# Ranking nanobody variants against a tRNA methyltransferase

The target is tRNA (cytidine(56)-2'-O)-methyltransferase from Methanobrevibacter smithii.

Target sequence: MMNVNVLRLDHRIGRDTRITTHVCLTSRAFGASKIYLSGEEDHKLMENVRDTADRWGGNFEIEYAKNYMGVINKWKDNGGKVVHLTMYGSQAHEIVSEVQKSSADILIVVGGAKVPGKVYKSADWNVSVTTQPHSEVSSLAVFQHLLMDGKEFDLEFENPVFEVIPTAHGKNVNIHDENR

Starting nanobody, numbered sequentially: EVQLVESGGGVVQPGGSLRLSCAASGFTIGLRLMYWYRQAAGIERELIASIQRDGSTNYVDSVKGRFTISRDNSENTMYLQMNSLRAEDTGLYYCAKSNRLVVTSSGIEVDDSDVWGQGTLVTVSS

Here is the predicted structure of the unmutated complex.
Amino acid sequence: MMNVNVLRLDHRIGRDTRITTHVCLTSRAFGASKIYLSGEEDHKLMENVRDTADRWGGNFEIEYAKNYMGVINKWKDNGGKVVHLTMYGSQAHEIVSEVQKSSADILIVVGGAKVPGKVYKSADWNVSVTTQPHSEVSSLAVFQHLLMDGKEFDLEFENPVFEVIPTAHGKNVNIHDENR
Amino acid sequence: EVQLVESGGGVVQPGGSLRLSCAASGFTIGLRLMYWYRQAAGIERELIASIQRDGSTNYVDSVKGRFTISRDNSENTMYLQMNSLRAEDTGLYYCAKSNRLVVTSSGIEVDDSDVWGQGTLVTVSS
Repeated sequence: MMNVNVLRLDHRIGRDTRITTHVCLTSRAFGASKIYLSGEEDHKLMENVRDTADRWGGNFEIEYAKNYMGVINKWKDNGGKVVHLTMYGSQAHEIVSEVQKSSADILIVVGGAKVPGKVYKSADWNVSVTTQPHSEVSSLAVFQHLLMDGKEFDLEFENPVFEVIPTAHGKNVNIHDENR
Repeated sequence: EVQLVESGGGVVQPGGSLRLSCAASGFTIGLRLMYWYRQAAGIERELIASIQRDGSTNYVDSVKGRFTISRDNSENTMYLQMNSLRAEDTGLYYCAKSNRLVVTSSGIEVDDSDVWGQGTLVTVSS
């Protein structure tokens, strides 16, 4: 199975706390193993994401990367491919099969307010989830779902404190720790 | 009811040491992300140290090598060992329990509802 990591560009402390947190946890829930954050180094956000991920299980990693081009270049040097999510890109539903056929590990790049032209040039694919404005969170979720063919719904998150047991009516949560 | 009570503050000379305590009730301190903050007069509270559930710690540069965060889960208490104290370390010291990310039935909520103690005063003067 391909390995998927995410790179979030241009995080701003305070201004982007909510959106970047949602990007981190959406990345995790839809099958990414790691996210890199660039922009401002937000220790509190990263610690809170790690705390939440730990309580819900699995081995999701979060890392600050001041040099975002360094992350992209190292990924490609190791044989990985880069998908940049941008409203100006090729349509996701038309190109995702090409990405899957590469059989490469994928770095998904999601931008902030302005994305430099060198990111567009370095990406193996620049990809749009519709031509309409919406959110990097929804673009990420839809693209990860397409890329994973829905297999992300079968992922198991190891050693959780909280484990939801799906039920048709009500709430059923297993709690695996003394902090009940 | 979740509560945090700081203690151990006092007056010390420069170069001296103090050990602050943060007694927790209503939750298990070793299972949560915990913080130490300090506040000098006229300045916003500054995060200075944190400890994760797995025991990993972080410090701001101004206290690295001088301050050590630790905990004793059998006492449900977190500590801040402060060595080589300087006049600049004078301030009110708070412990806090992280409560910023709240998992709701519809997803997550990013909320600034951390739980704080009342603080303990540290004065470094010659």

All structures and binding outcomes here are computed predictions, and none has been measured.

## Mutant 1

Q: Binder Leu31 rests against target Asp177 and Asn179, and binder Ser98 hydrogen-bonds to target Asn48. After Leu31Asn and Ser98Tyr, how well does this nanobody bind?

A: Less well than before, the prediction says. No reliable bound arrangement emerges, so contacts cannot explain why. The start remains the running best.

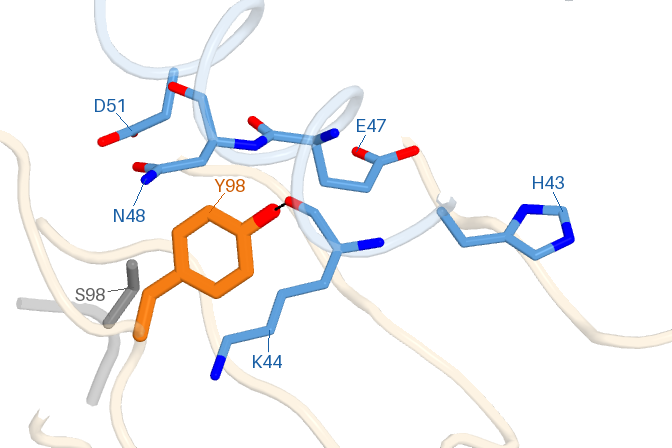
Ser98Tyr near target Glu47, Asn48 and Asp51, with the old side chain gray, the new one orange and the target's residues blue. Each close-up shows one of several predicted models, with close polar atoms joined by dashes; some don't hold up in repeat predictions, and the text doesn't count them.

## Mutant 2

Q: Binder Ser98 bonds to target Asn48, while binder Val110 touches target Arg18 and Thr21, its backbone hydrogen-bonding to that arginine. Do Ser98Asp and Val110Glu cost us anything?

A: Yes, predicted binding weakens. The nanobody cannot be placed with confidence, and neither new acid can be singled out.

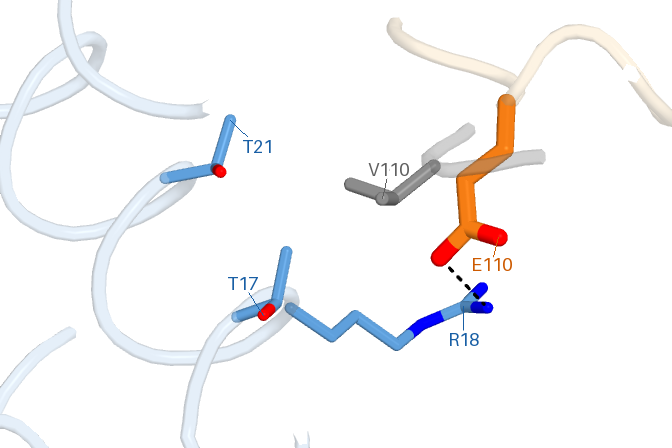
Val110Glu beside target Thr17, Arg18 and Thr21.

## Mutant 3

Q: Binder Thr28 has no lasting contact, and binder Leu31 meets target Asp177 and Asn179. Do Thr28Lys and Leu31Asn leave the target bound more firmly than the running best does?

A: No, about as firmly in the model, so neither is kept. Asn31 leans on target Arg180, and binder Arg53 trades its salt bridge with target Asp177 for hydrogen bonds to the target backbone. Position 31 seems tolerant, which casts suspicion on Ser98Tyr in mutant 1.

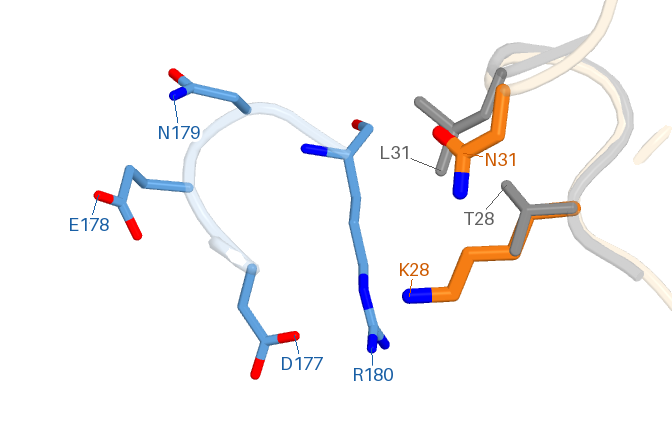
Leu31Asn and Thr28Lys with target Asp177 through Arg180.

## Mutant 4

Q: Binder Arg100 hydrogen-bonds to target Thr17 and lies against Asn48 and the like-charged Lys44. Binder Ile108 contacts target Thr21, His22 and Leu25. Choose one label for Arg100Lys with Ile108Leu: beneficial, detrimental, or neutral.

A: Detrimental, as computed. Although both replacements are conservative, no trustworthy complex results, and the cause stays open.

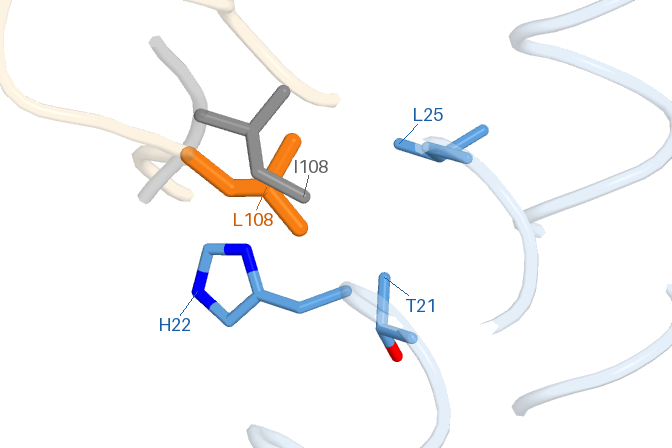
Ile108Leu beside target Thr21, His22 and Leu25.

## Mutant 5

Q: Binder Tyr35, in CDR1, hydrogen-bonds to target Asn48. Is binding better after Tyr35Trp, or not?

A: Far better, by prediction, and this becomes the running best. Trp35 lies across target Lys44, Glu47 and Asn48, and binder Val60 gains contact with target His43. The broad indole ring probably covers this helical surface more fully than tyrosine can, outweighing the lost hydrogen bond.

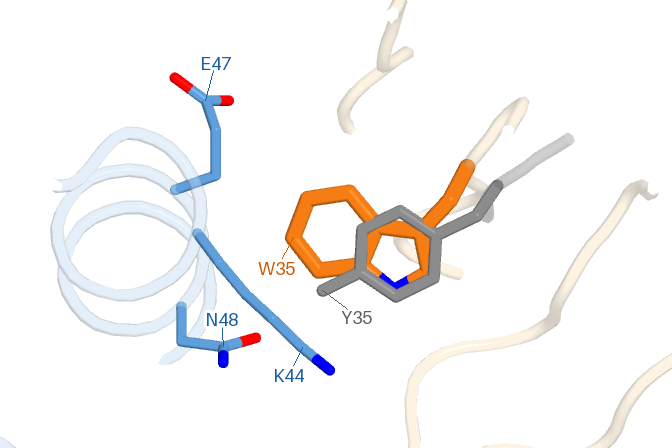
Tyr35Trp beside target Lys44, Glu47 and Asn48.

## Mutant 6

Q: Binder Gln52, in CDR2, hydrogen-bonds to the side chain and backbone of target Glu47 and touches Asp51. Binder Leu101 sits against target Asn48 and Thr52. What's the verdict on Gln52Trp with Leu101Thr?

A: Unfavourable, with far weaker predicted binding and no dependable placement. Tryptophan may not fit where glutamine does, or threonine may be too short to stand in for leucine.

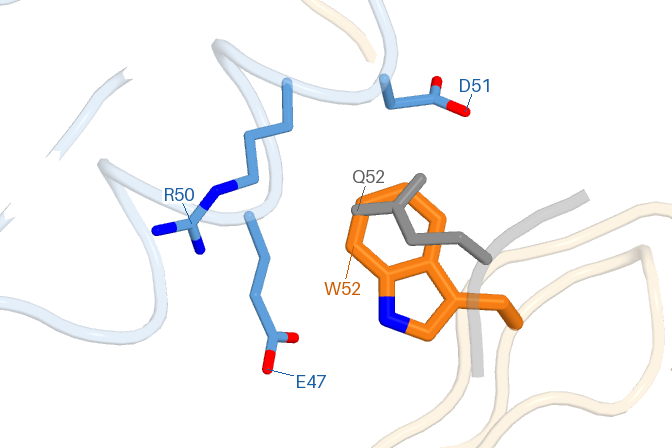
Gln52Trp near target Glu47, Arg50 and Asp51.

## Mutant 7

Q: In the binder's CDR3, Arg100 now lacks a steady partner, while Val110 touches target Arg18 and Thr21. After Arg100Gly and Val110Thr, how well does the nanobody bind?

A: It is expected to bind better, and both replacements carry forward. Thr110 keeps valine's packing, Gly100 just grazes target Asp51, and binder Ser98 loses its bond to target Asn48. Shedding an idle, flexible arginine may help, but the contacts do not explain the gain.

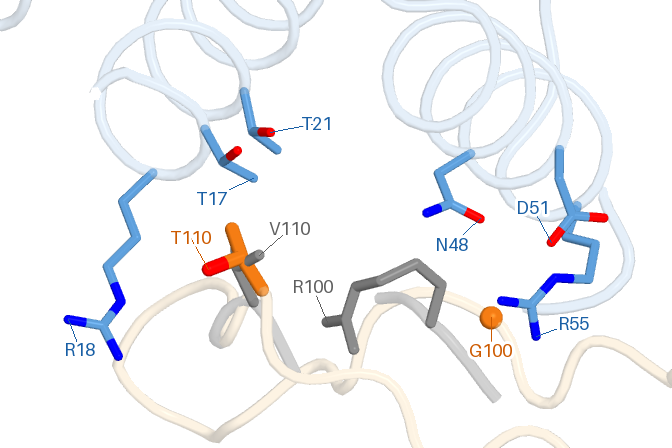
Val110Thr and Arg100Gly with target Arg18, Thr21 and Asp51.

## Mutant 8

Q: Binder Arg32 brushes target Arg180, and binder Val103 rests on target Trp56. Do Arg32Tyr and Val103Pro cost any binding?

A: No cost; modelled binding holds, and the running best stands. Tyr32 and Pro103 only skim target Arg55 and Trp56, respectively. A new backbone hydrogen bond from binder Leu31 to target Arg55 may offset one lost between binder Ile108 and target His22.

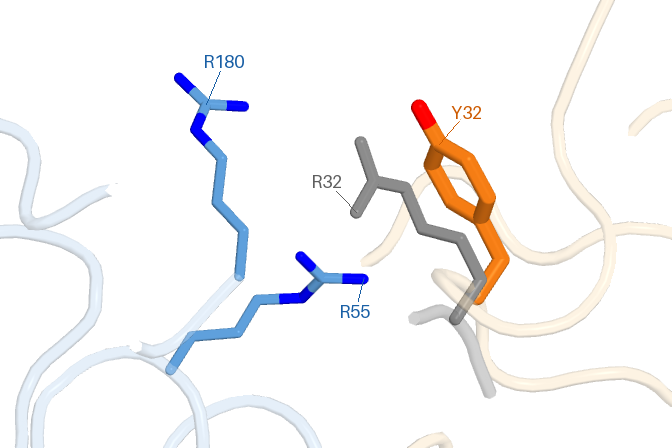
Arg32Tyr near target Arg55 and Arg180.

## Mutant 9

Q: Binder Ser50 hydrogen-bonds to target Glu47, and binder Gly100 hardly reaches target Asp51. Do Ser50Ala and Gly100Glu leave the target held more firmly?

A: No, less firmly in the prediction. Glu100 forms a salt bridge with target Arg55, but Ala50 touches Glu47 without bonding, and binder Tyr37 and Asp112 lose their polar links to target Lys44. Those losses plausibly outweigh the new bridge.

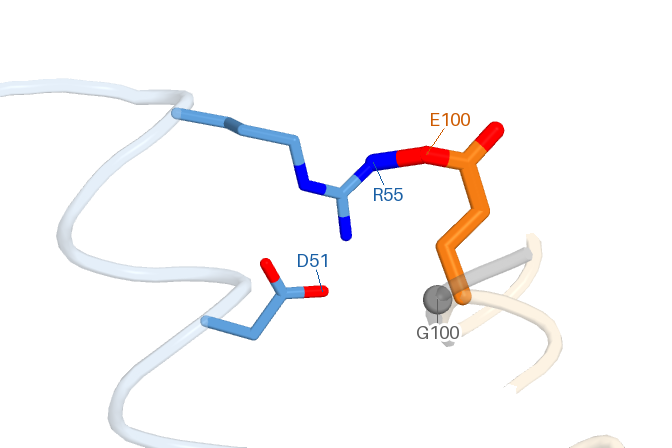
Gly100Glu near target Asp51 and Arg55.

## Mutant 10

Q: Binder Val103 lies against target Trp56. Which label fits Val103Pro alone: beneficial, detrimental, or neutral?

A: Neutral, as modelled, so valine stays. Pro103 also rests on Trp56, suggesting that either compact nonpolar side chain suits this aromatic surface.

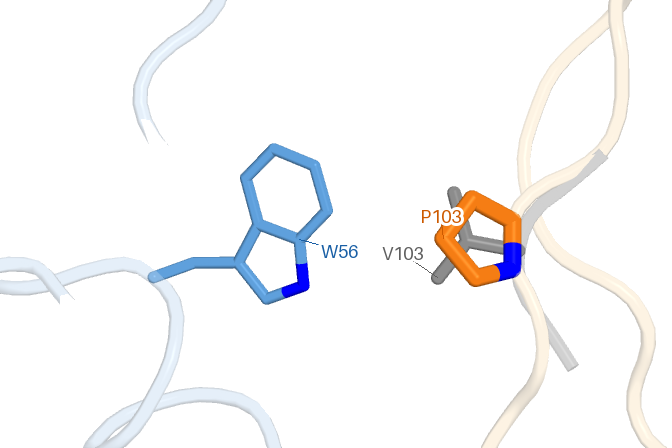
Val103Pro beside target Trp56.

## Mutant 11

Q: Binder Trp35 spans target Lys44, Glu47 and Asn48, while binder Ser98 lightly touches target Asn48 and Asp51. Is binding better after Trp35Tyr and Ser98His, or not?

A: Not. It is predicted to be far worse. Both new residues hydrogen-bond to Asn48, and His98 also presses against Asp51, but the tryptophan's packing is gone. Mutant 5 makes that loss the likely cause, though histidine may contribute.

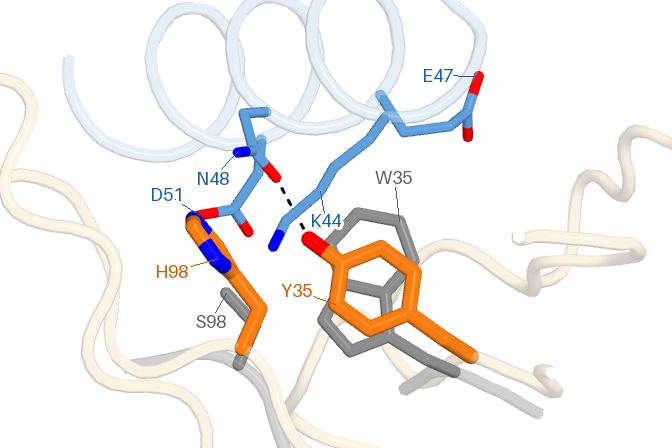
Trp35Tyr and Ser98His with target Lys44, Glu47, Asn48 and Asp51.

## Mutant 12

Q: Binder Arg32 grazes target Arg180, and binder Asp54 has no consistent contact. What's the verdict on Arg32Tyr with Asp54Thr?

A: Favourable: predicted binding improves, giving a new running best. Tyr32 brushes target Arg55, which gains a hydrogen bond to binder Leu31's backbone. Binder Thr54 just reaches the target's own Asp54, so removing the binder's acid may ease repulsion. That would fit Arg32Tyr's apparent neutrality in mutant 8, although Asp54Thr is not tested alone.

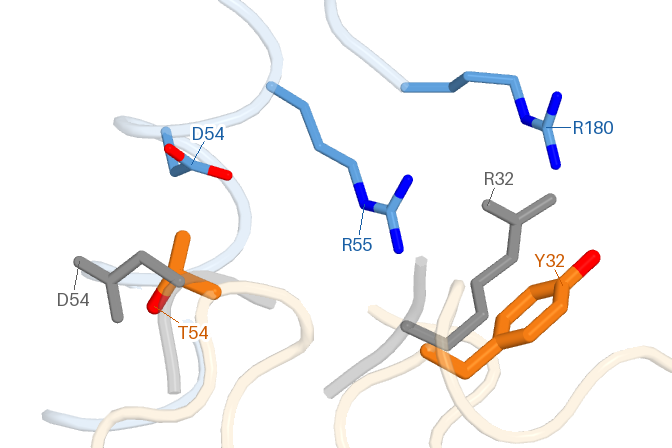
Arg32Tyr and Asp54Thr with target Asp54, Arg55 and Arg180.

## Mutant 13

Q: Binder Tyr32 skims target Arg55, and binder Gln52 bonds to the backbone and side chain of target Glu47. After Tyr32Glu and Gln52Tyr, how well does the nanobody bind?

A: Less well, according to the model. Glu32 still scarcely meets Arg55. Tyr52 lies along target Glu47, Arg50 and Asp51 and keeps the side-chain bond, but loses the backbone one. Binder Trp35 also loses contact with Glu47, so the added bulk may unsettle its neighbours.

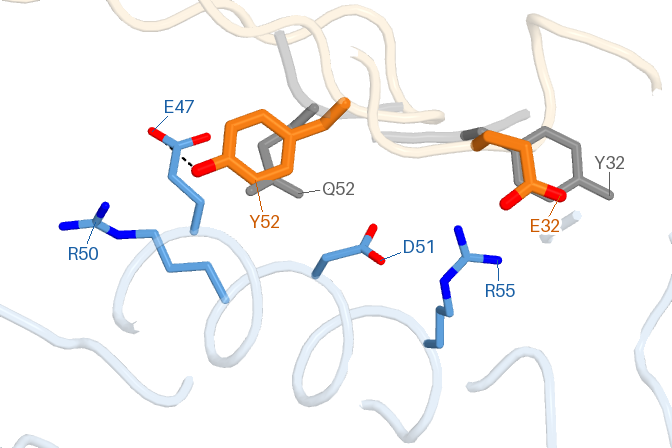
Gln52Tyr and Tyr32Glu with target Glu47, Arg50, Asp51 and Arg55.

## Mutant 14

Q: Binder Gln52 hydrogen-bonds to target Glu47, and binder Thr110 sits against target Arg18 and Thr21. Do Gln52Gly and Thr110Asp cost us anything?

A: Yes, a great deal of predicted binding. Gly52 makes no stable contact, Asp110 merely grazes target Thr17, and binder Asn58 loses its bond to target Glu47. Both patches appear disrupted, so either replacement could be responsible.

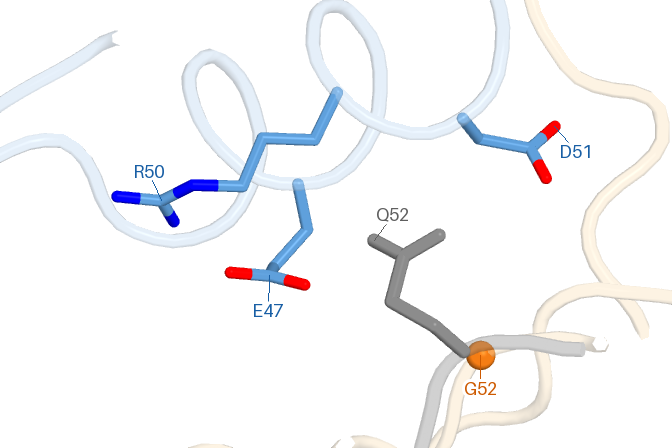
Gln52Gly near target Glu47, Arg50 and Asp51.

## What the predictions favour

Mutant 12 is the best overall and is predicted to bind far better than the start. It carries Arg32Tyr, Tyr35Trp, Asp54Thr, Arg100Gly and Val110Thr.

Final sequence: EVQLVESGGGVVQPGGSLRLSCAASGFTIGLYLMWWYRQAAGIERELIASIQRTGSTNYVDSVKGRFTISRDNSENTMYLQMNSLRAEDTGLYYCAKSNGLVVTSSGIETDDSDVWGQGTLVTVSS

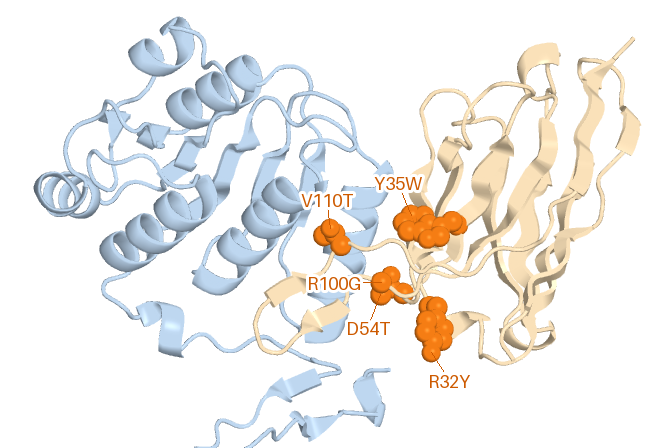
The final complex, with the target pale blue, the binder pale orange and side chains that differ from the start as orange spheres.

Most clearly, the predictions favour tryptophan at binder position 35, covering target Lys44, Glu47 and Asn48. Polar partners surround it: binder Ser50, Gln52 and Asn58 hydrogen-bond to target Glu47, while binder Tyr37, Asp112 and Asp114 engage target Lys44.

In the binder's CDR3, they favour keeping Leu101 and Ile108 against the target helix bearing Thr21 and Leu25, with valine or proline at 103 for target Trp56, and a compact, uncharged residue such as threonine at 110. Small, uncharged residues at binder positions 54 and 100 also appear suitable.

They disfavour aromatics or glycine at binder position 52, larger replacements for Ser98, and acids at 110, despite nearby target Arg18. Each of these cautions rests on paired replacements.